Designing an antibody Fv against a helix-turn-helix protein from Jatrophihabitans

This site on the Jatrophihabitans helix-turn-helix protein is crowded with arginines, interspersed with histidines and a few nonpolar side chains. An arginine offers a charged tip for salt bridges, but also a long stem and a flat face to pack against, and a binder has to accommodate some mixture of these. All structures and outcomes here are computed, so every verdict on binding is a prediction from a modeled interface.

Target sequence: MQMRVRDLAALTAYVRLLGVSQRRLAGDAGVGHATVNHLLSGRRRHCSAETAAAIERALGCPSGLFFEPVDPVEARVLATRRVTR

Starting Fv: VH: EVQLVESGGGLVQPGGSLRLSCAASGYTFSFYSLHWVRQAPGKGLEWVGYNNAEFDVSNYNEKFKGRFTISSDKSKNTAYLQMNSLRAEDTAVYYCSRENDDDAFDYWGQGTLVTVSS VL: DIQMTQSPSSLSASVGDRVTITCRASQAIDDELAWYQQKPGKAPKLLIYSASSLQTGVPSRFSGSGSGTDFTLTISSLQPEDFATYYCQEDYNTEVTFGQGTKVEIK

A model of the two together, with the target as the first chain:
Amino acid sequence: MQMRVRDLAALTAYVRLLGVSQRRLAGDAGVGHATVNHLLSGRRRHCSAETAAAIERALGCPSGLFFEPVDPVEARVLATRRVTR
Amino acid sequence: EVQLVESGGGLVQPGGSLRLSCAASGYTFSFYSLHWVRQAPGKGLEWVGYNNAEFDVSNYNEKFKGRFTISSDKSKNTAYLQMNSLRAEDTAVYYCSRENDDDAFDYWGQGTLVTVSS
Amino acid sequence: DIQMTQSPSSLSASVGDRVTITCRASQAIDDELAWYQQKPGKAPKLLIYSASSLQTGVPSRFSGSGSGTDFTLTISSLQPEDFATYYCQEDYNTEVTFGQGTKVEIK
């Protein structure tokens, strides 16, 4: 299942409030540094459900606060290209 | 078919301004960031920056901060590169390129030439 | 600020040769590296992403390897249409850096 960033401004504000570095967040979540950086900088819109859950868990926030499932049209587009990160 | 078409290049005097456009088609514009990359004659590729139209976010190669502004208009499926205070060293072919979900530039336009000369 | 250094700057080779181009990052970048081919007067074309993944439609004679700081693009049997300049590109942080390029000439 593919996820998208719900509200980038909210996500970046929350990370800034916590004072956690992107490298530390990536380590705590068990995901690649580039994945965290590109999601937080708005370069990437999508990630796997596993990545989204790992980031939210590392942030200590409720599930679904910053990431949501892609809609059915978007899911069909992404099915032709697998996003594993 | 995905297509990216740059336009707006031309001859401009030092200190002048120019706005480049990158018209996108064949994909959902807001799904992917669009990057600007330039290449001076006989030189290598140099990254300028990106915009993501969904988030209305732009970031730049620090070298160009303050002189260049990258933006987009979702309703026109178009990204823009506004260049101010142009210098001779800004002479280059300017490409736009799409970043896919693997963080690779999978589609490129054919480029538009900017010449900064007295 | 990450710097990418390609080697060699240029090379000449014959059709059928095995060609190897290297790229070194100034710091570890995991596998966040892509390779592009550019022919004169044309836009770059993506060959390899994520260090070793072959882009759709790219001939299997192209391959990439490496992680961390040292990366390699290999053309197993050089063809006349492979005359081009090749660029590596890192993608570890928000900014993007290309190597300076390697020109491959066909004898």

Numbering is sequential along each chain. Binder residues are marked VH or VL, and unmarked residues belong to the target. Each trial is compared with the baseline, the best design up to that point, which is initially the starting Fv.

Trial 1 combines VH Tyr32Trp and VH Tyr50Lys, and is predicted to be strongly deleterious. VH Trp32 lies against Arg81, where the tyrosine only grazed Val77 and Leu78. VH Lys50 keeps the hydrogen bond to the Ser41 backbone and the packing on Arg43, but brings a positive charge beside that arginine, a plausible cost. VL Asn93 and VL Thr94 also lose their backbone hydrogen bonds to Arg43.

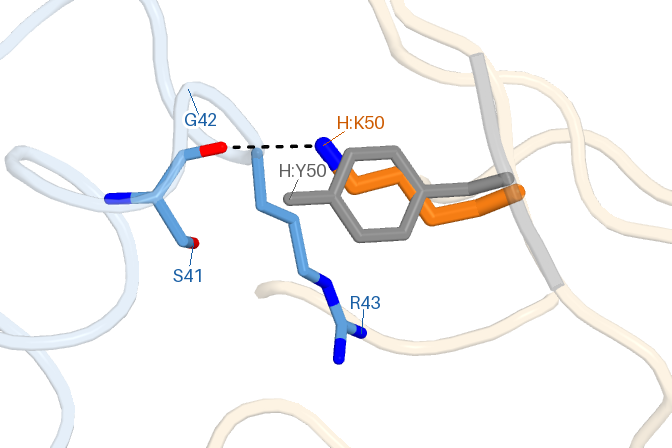
VH Tyr50Lys beside Ser41, Gly42 and Arg43, with the old side chain gray, the new one orange and target residues blue. Here and below, any dashes link polar atoms that lie close in one sampled model; only those that persist from model to model count as bonds in the text.

In trial 2, VH Phe55Tyr, VH Asp103Leu and VL Thr94Gly are together predicted to be strongly deleterious. VH Tyr55 no longer reaches Val5. VH Leu103 packs on Ala34 and His38 but cannot reproduce the aspartate's hydrogen bond to His38 or salt bridge to Arg85. VL Gly94 gives up hydrogen bonds to Asn37 and Arg43 along with packing on Ser41. The lost polar contacts may account for much of the penalty.

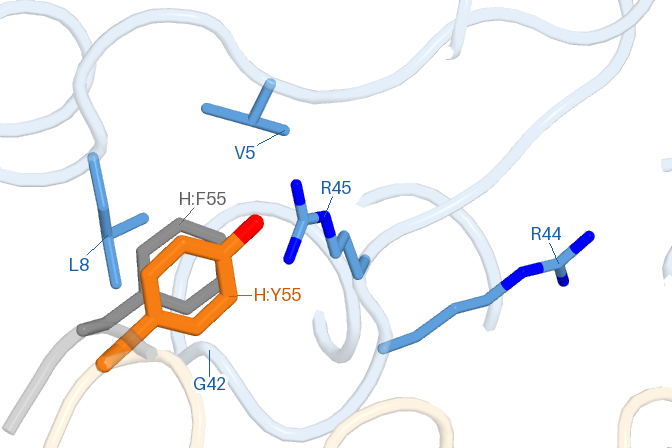
VH Phe55Tyr with Val5, Leu8, Gly42 and Arg45.

Trial 3 makes VH Phe31Ile, VH Tyr50Phe and VH Asn52Phe, a set predicted to be neutral. VH Ile31 retains His46 but loses Arg45, Glu74 and Val77. The new phenylalanines trade hydrogen bonds to the target backbone for packing, with VH Phe52 lying along the loop from Gly42 to Arg45. Gains and losses may cancel, and the baseline stands.

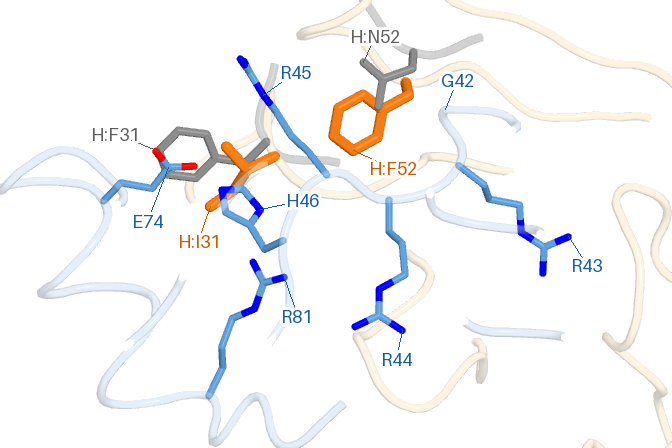
VH Phe31Ile and VH Asn52Phe with the Gly42 to His46 stretch and Glu74.

A neutral result is predicted for trial 4, which joins VH Phe31Ile, VH Tyr50Asn and VL Asp91Thr. Here VH Ile31 keeps Glu74 and Val77. VH Asn50 scarcely reaches Arg43 and drops the hydrogen bond to the Ser41 backbone, which VH Asn59 picks up. VL Thr91 packs on Arg43 in place of a salt bridge, suggesting that this charge pair is dispensable. None of these replacements is kept.

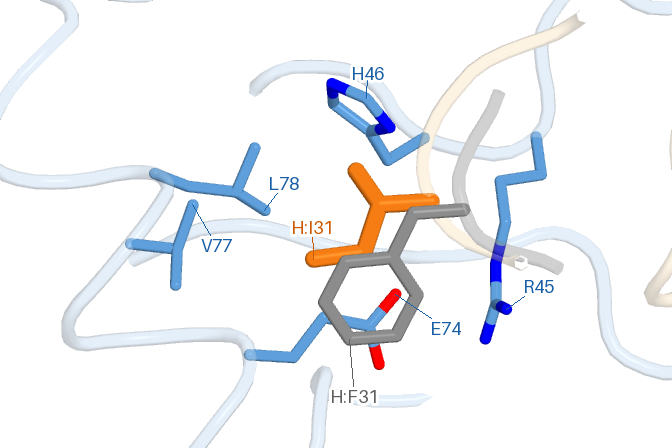
VH Phe31Ile near Arg45, His46, Glu74 and Val77.

Trial 5, with VH Phe31Ile, VH Tyr50Phe and VL Glu32Ser, is predicted to be beneficial, and all three replacements enter the baseline. VH Ile31 packs only on Glu74, and VH Phe50 exchanges the Ser41 hydrogen bond for contact with Gly42 while staying on Arg43. VL Ser32 forfeits the salt bridge to Arg85, though VH Asp101 gains one to Arg81. The contacts do not clearly explain the improvement, and since both VH replacements also appear in neutral trial 3, context evidently matters.

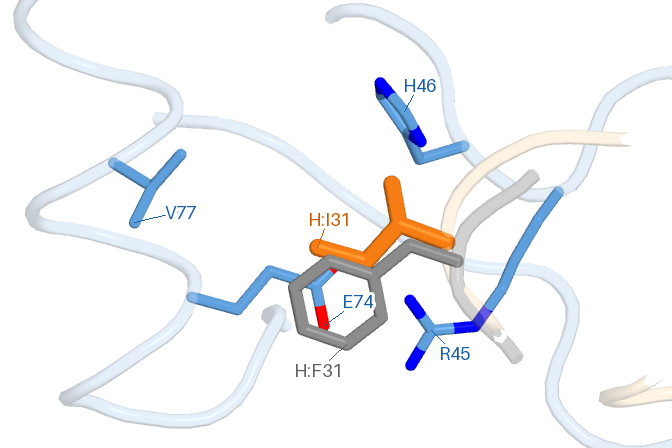
VH Phe31Ile with Arg45, His46, Glu74 and Val77.

The replacements in trial 6 are VH Tyr32Trp, VH Phe50Trp and VH Asp101Thr, and the combination is predicted to be deleterious. VH Trp32 shifts from His46 to Leu78 and Arg81, and VH Trp50 adds contact with Ser41. VH Thr101, however, loses the aspartate's hydrogen bonds to Arg44 and His46, its salt bridge to Arg81 and its packing on Val83. The added aromatic surface apparently does not compensate.

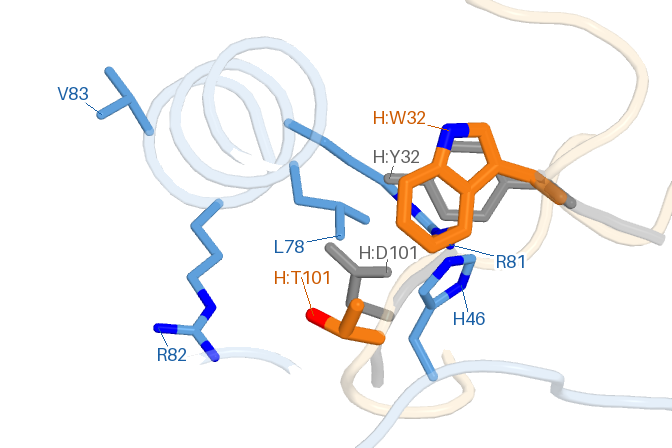
VH Asp101Thr and VH Tyr32Trp with His46, Leu78, Arg81 and Val83.

Trial 7 pairs VL Tyr92His with VL Thr94Ile and is predicted to be deleterious. VL His92 still packs on His33, and VL Ile94 preserves the backbone hydrogen bonds and the Ser41 contact. What disappears is the threonine hydroxyl's bond to Asn37. That loss is a likely contributor, although the smaller ring at VL 92 may share the cost.

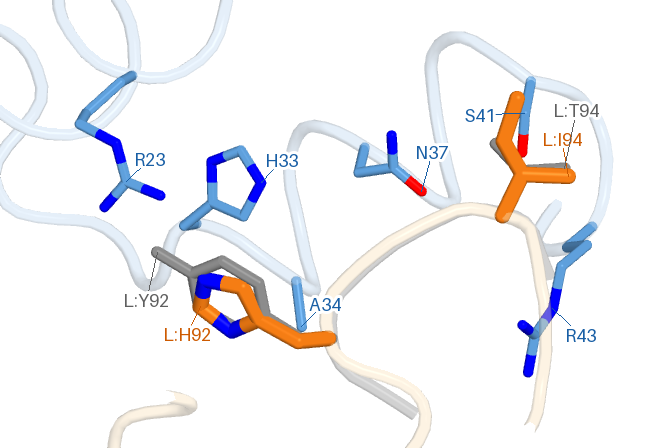
VL Thr94Ile and VL Tyr92His with His33, Asn37, Ser41 and Arg43.

For trial 8, VH Phe29Ile with VH Asn52Phe is predicted to be beneficial, and both are carried forward. Neither residue at VH 29 makes lasting contact with the target. VH Phe52 replaces a hydrogen bond to the Gly42 backbone with packing on Gly42 and Arg45. Glycine leaves the backbone exposed, so a flat ring may settle well here. VH 29 could also contribute by reshaping CDR-H1, whose VH Ile31 and VH Tyr32 now reach Val77 and Leu78.

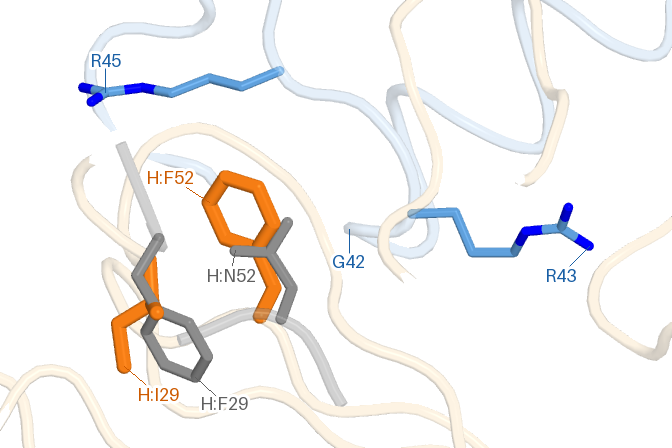
VH Asn52Phe and VH Phe29Ile, shown with Gly42, Arg43 and Arg45.

VH Asn100Trp and VL Ser50Gln, in trial 9, are predicted to be deleterious. The tryptophan packs on Arg81, as the asparagine already does, so its bulk finds no new partner. VL Gln50 rests against Arg85 without the serine's hydrogen bond, which may be the more costly change.

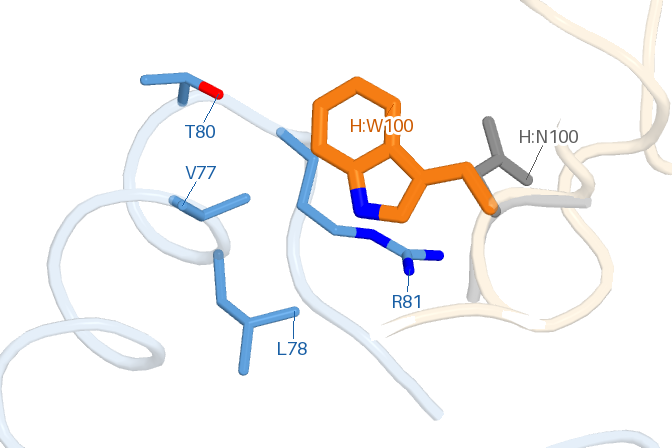
VH Asn100Trp with Val77, Leu78, Thr80 and Arg81.

Trial 10 introduces VH Phe52Leu and VL Asp91Ser, and its effect is predicted to be neutral. VH Leu52 keeps Gly42 but loses Arg45, against which VH Glu54 now packs. VL Ser91 gives up the Arg43 salt bridge and His38 packing while retaining its backbone hydrogen bond to His38. Again the charge at VL 91 seems unnecessary. The baseline is unchanged.

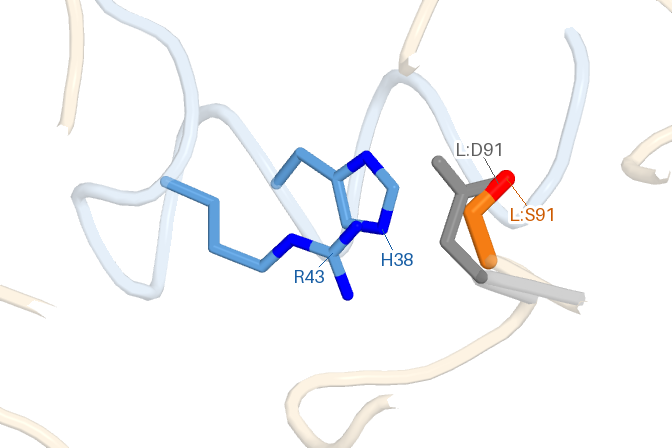
VL Asp91Ser beside His38 and Arg43.

Trial 11 brings together VH Ile31Met, VL Tyr49Phe and VL Asp91Ala, which are predicted to be beneficial and join the baseline. The longer, flexible VH Met31 adds His46 to the contacts with Glu74 and Val77. VL 49, a framework position, makes no steady target contact before or after. VL Ala91 keeps only the backbone hydrogen bond to His38. Better packing at VH 31 is one explanation, and another is that Arg43, already paired with VH Glu99, does not repay the cost of stripping water from a second carboxylate.

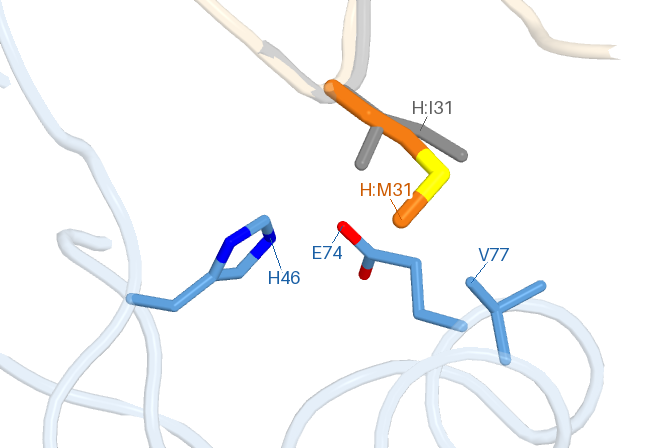
VH Ile31Met with His46, Glu74 and Val77.

In trial 12 the combination of VH Met31Phe, VH Phe50Tyr and VH Phe52Leu is predicted to be deleterious. VH Phe31 loses His46, and both VH Leu52 and the neighboring VH Phe55 lose Arg45. VH Tyr50 forms hydrogen bonds to Ser41, but these seem not to offset the thinner packing. Because leucine at VH 52 is tolerated in trial 10, it cannot simply take the blame.

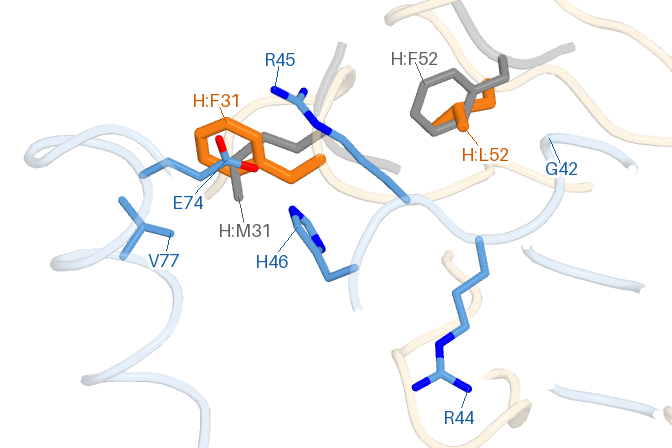
VH Met31Phe and VH Phe52Leu with Gly42, Arg45, His46, Glu74 and Val77.

Trial 13 consists of VH Tyr32Glu, VH Arg98Tyr and VH Asp103Gln, and is predicted to be deleterious. VH Glu32 gains a salt bridge to Arg81, which VH Tyr98 only brushes. VH Gln103 packs on Ala34 and His38 but lacks the aspartate's hydrogen bond to His38, as the leucine does in trial 2. VH Phe50 and VH Phe52 also slip off Gly42. The peripheral charge pair appears to be worth less than these central contacts.

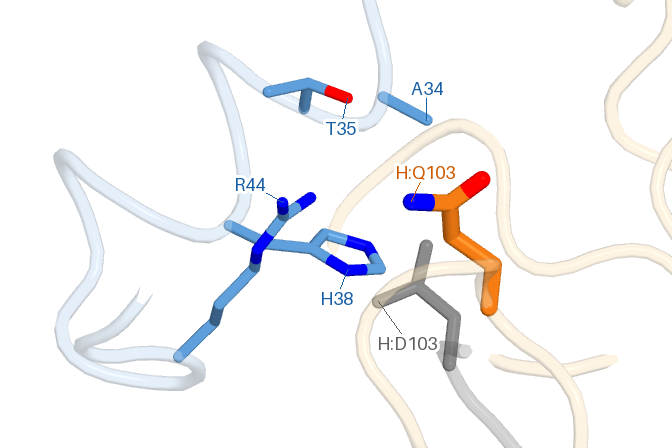
VH Asp103Gln with Ala34, Thr35, His38 and Arg44.

The pair in trial 14, VH Phe50Leu and VH Asp106Leu, is predicted to be strongly deleterious. VH Leu50 stays on Arg43 but leaves Gly42, as does VH Phe52, and VH Val57 loses Leu8. VH 106 has no steady target contact, though its aspartate may support the base of CDR-H3 by pairing with VH Arg98. The contacts alone do not explain so large a penalty, especially as asparagine at VH 50 is tolerated in trial 4.

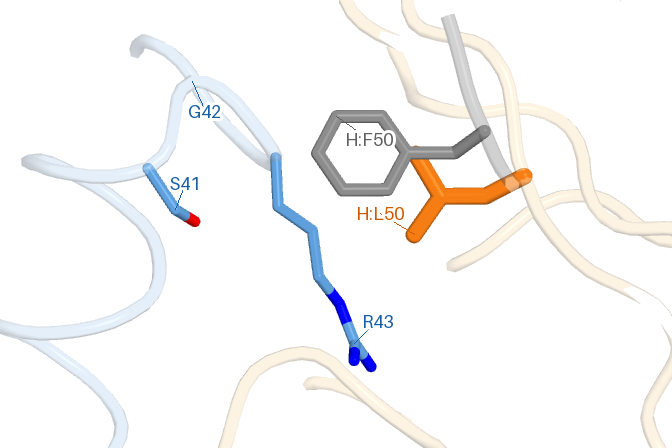
VH Phe50Leu beside Ser41, Gly42 and Arg43.

Trial 15 applies VH Phe52Asp, VL Asn93Asp and VL Val96Met, a change predicted to be strongly deleterious. VH Asp52 forms a salt bridge with Arg45 but abandons the packing on it and on Gly42. VL Asp93 keeps the asparagine's hydrogen bonds, and VL Met96 presses on Arg43, which the valine only grazed. Partly burying new carboxylates may cost more than they return, even on a surface this basic.

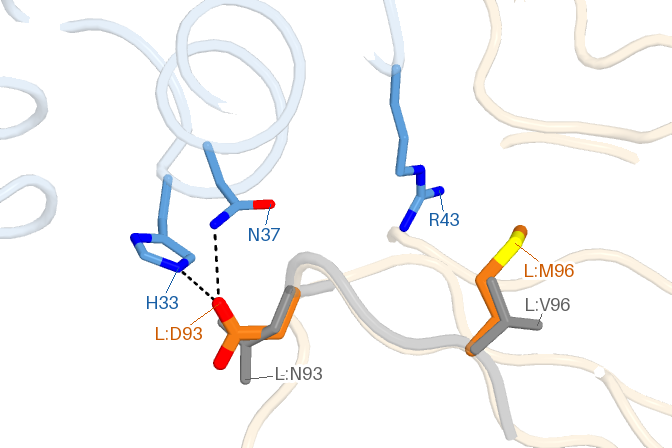
VL Asn93Asp and VL Val96Met with His33, Asn37 and Arg43.

With VH Phe50Trp, VH Phe55Tyr and VH Glu99Asp, trial 16 is predicted to be deleterious. VH Trp50 reaches no new partner, and VH Asp99 keeps the Arg43 salt bridge. VH Tyr55 gains Gly42 but loses Asp7 and, as in trial 2, Val5, perhaps because its hydroxyl fits that nonpolar patch poorly. VH Asp101 also loses its hold on His46.

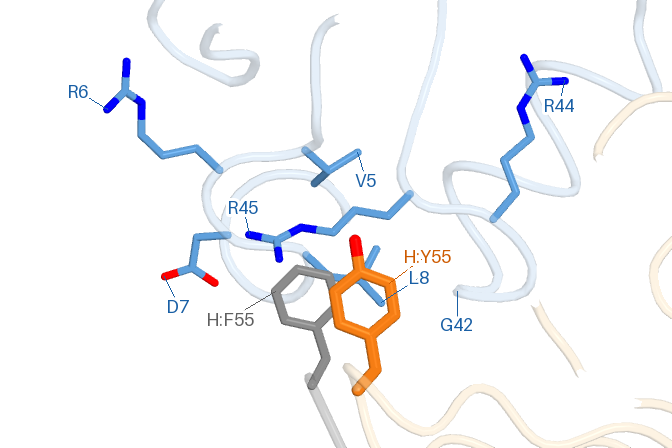
VH Phe55Tyr with Val5, Asp7, Leu8, Gly42 and Arg45.

The best design overall comes from trial 11. It carries VH Phe29Ile, Phe31Met, Tyr50Phe and Asn52Phe, together with VL Glu32Ser, Tyr49Phe and Asp91Ala. It is predicted to be a large improvement on the start, with a confidently modeled interface.

Final Fv: VH: EVQLVESGGGLVQPGGSLRLSCAASGYTISMYSLHWVRQAPGKGLEWVGFNFAEFDVSNYNEKFKGRFTISSDKSKNTAYLQMNSLRAEDTAVYYCSRENDDDAFDYWGQGTLVTVSS VL: DIQMTQSPSSLSASVGDRVTITCRASQAIDDSLAWYQQKPGKAPKLLIFSASSLQTGVPSRFSGSGSGTDFTLTISSLQPEDFATYYCQEAYNTEVTFGQGTKVEIK

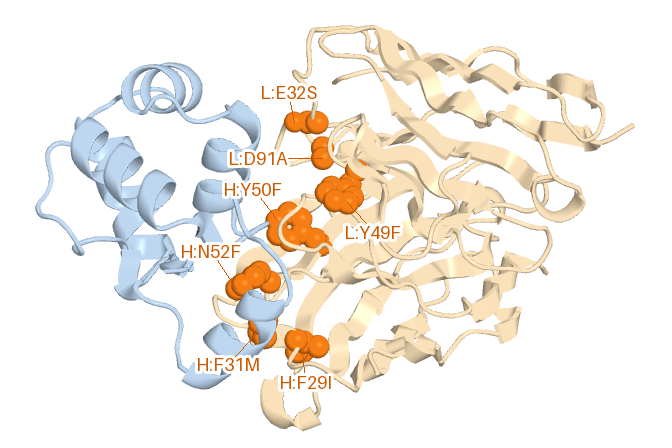
The whole final complex, with the target pale blue, the binder pale orange and side chains that differ from the start as orange spheres.

The predictions favor nonpolar packing around the Gly42 to Arg45 loop, bordered by well-placed polar groups, although replacements made in groups leave individual preferences uncertain. Phenylalanines at VH 50 and VH 52 cover that loop, VH Phe55 reaches Val5 and Leu8, and a flexible methionine at VH 31 spans His46, Glu74 and Val77. In CDR-H3 the favored residues are acidic, with VH Glu99 on Arg43, VH Asp101 on His46 and VH Asp103 on His38. VL Tyr92, VL Asn93 and VL Thr94 supply hydrogen bonds to Arg23, His33, Asn37, His38 and Arg43, while small uncharged residues suffice at VL 32 and VL 91.

The changes to avoid, judging by the combinations that fare poorly in the predictions, are lysine, leucine or tryptophan at VH 50, tyrosine at VH 55, tryptophan at VH 32 or VH 100, and loss of the hydrogen-bonding side chains at VH 101, VH 103 or VL 94. Adding acids simply because arginines are nearby is not favored either.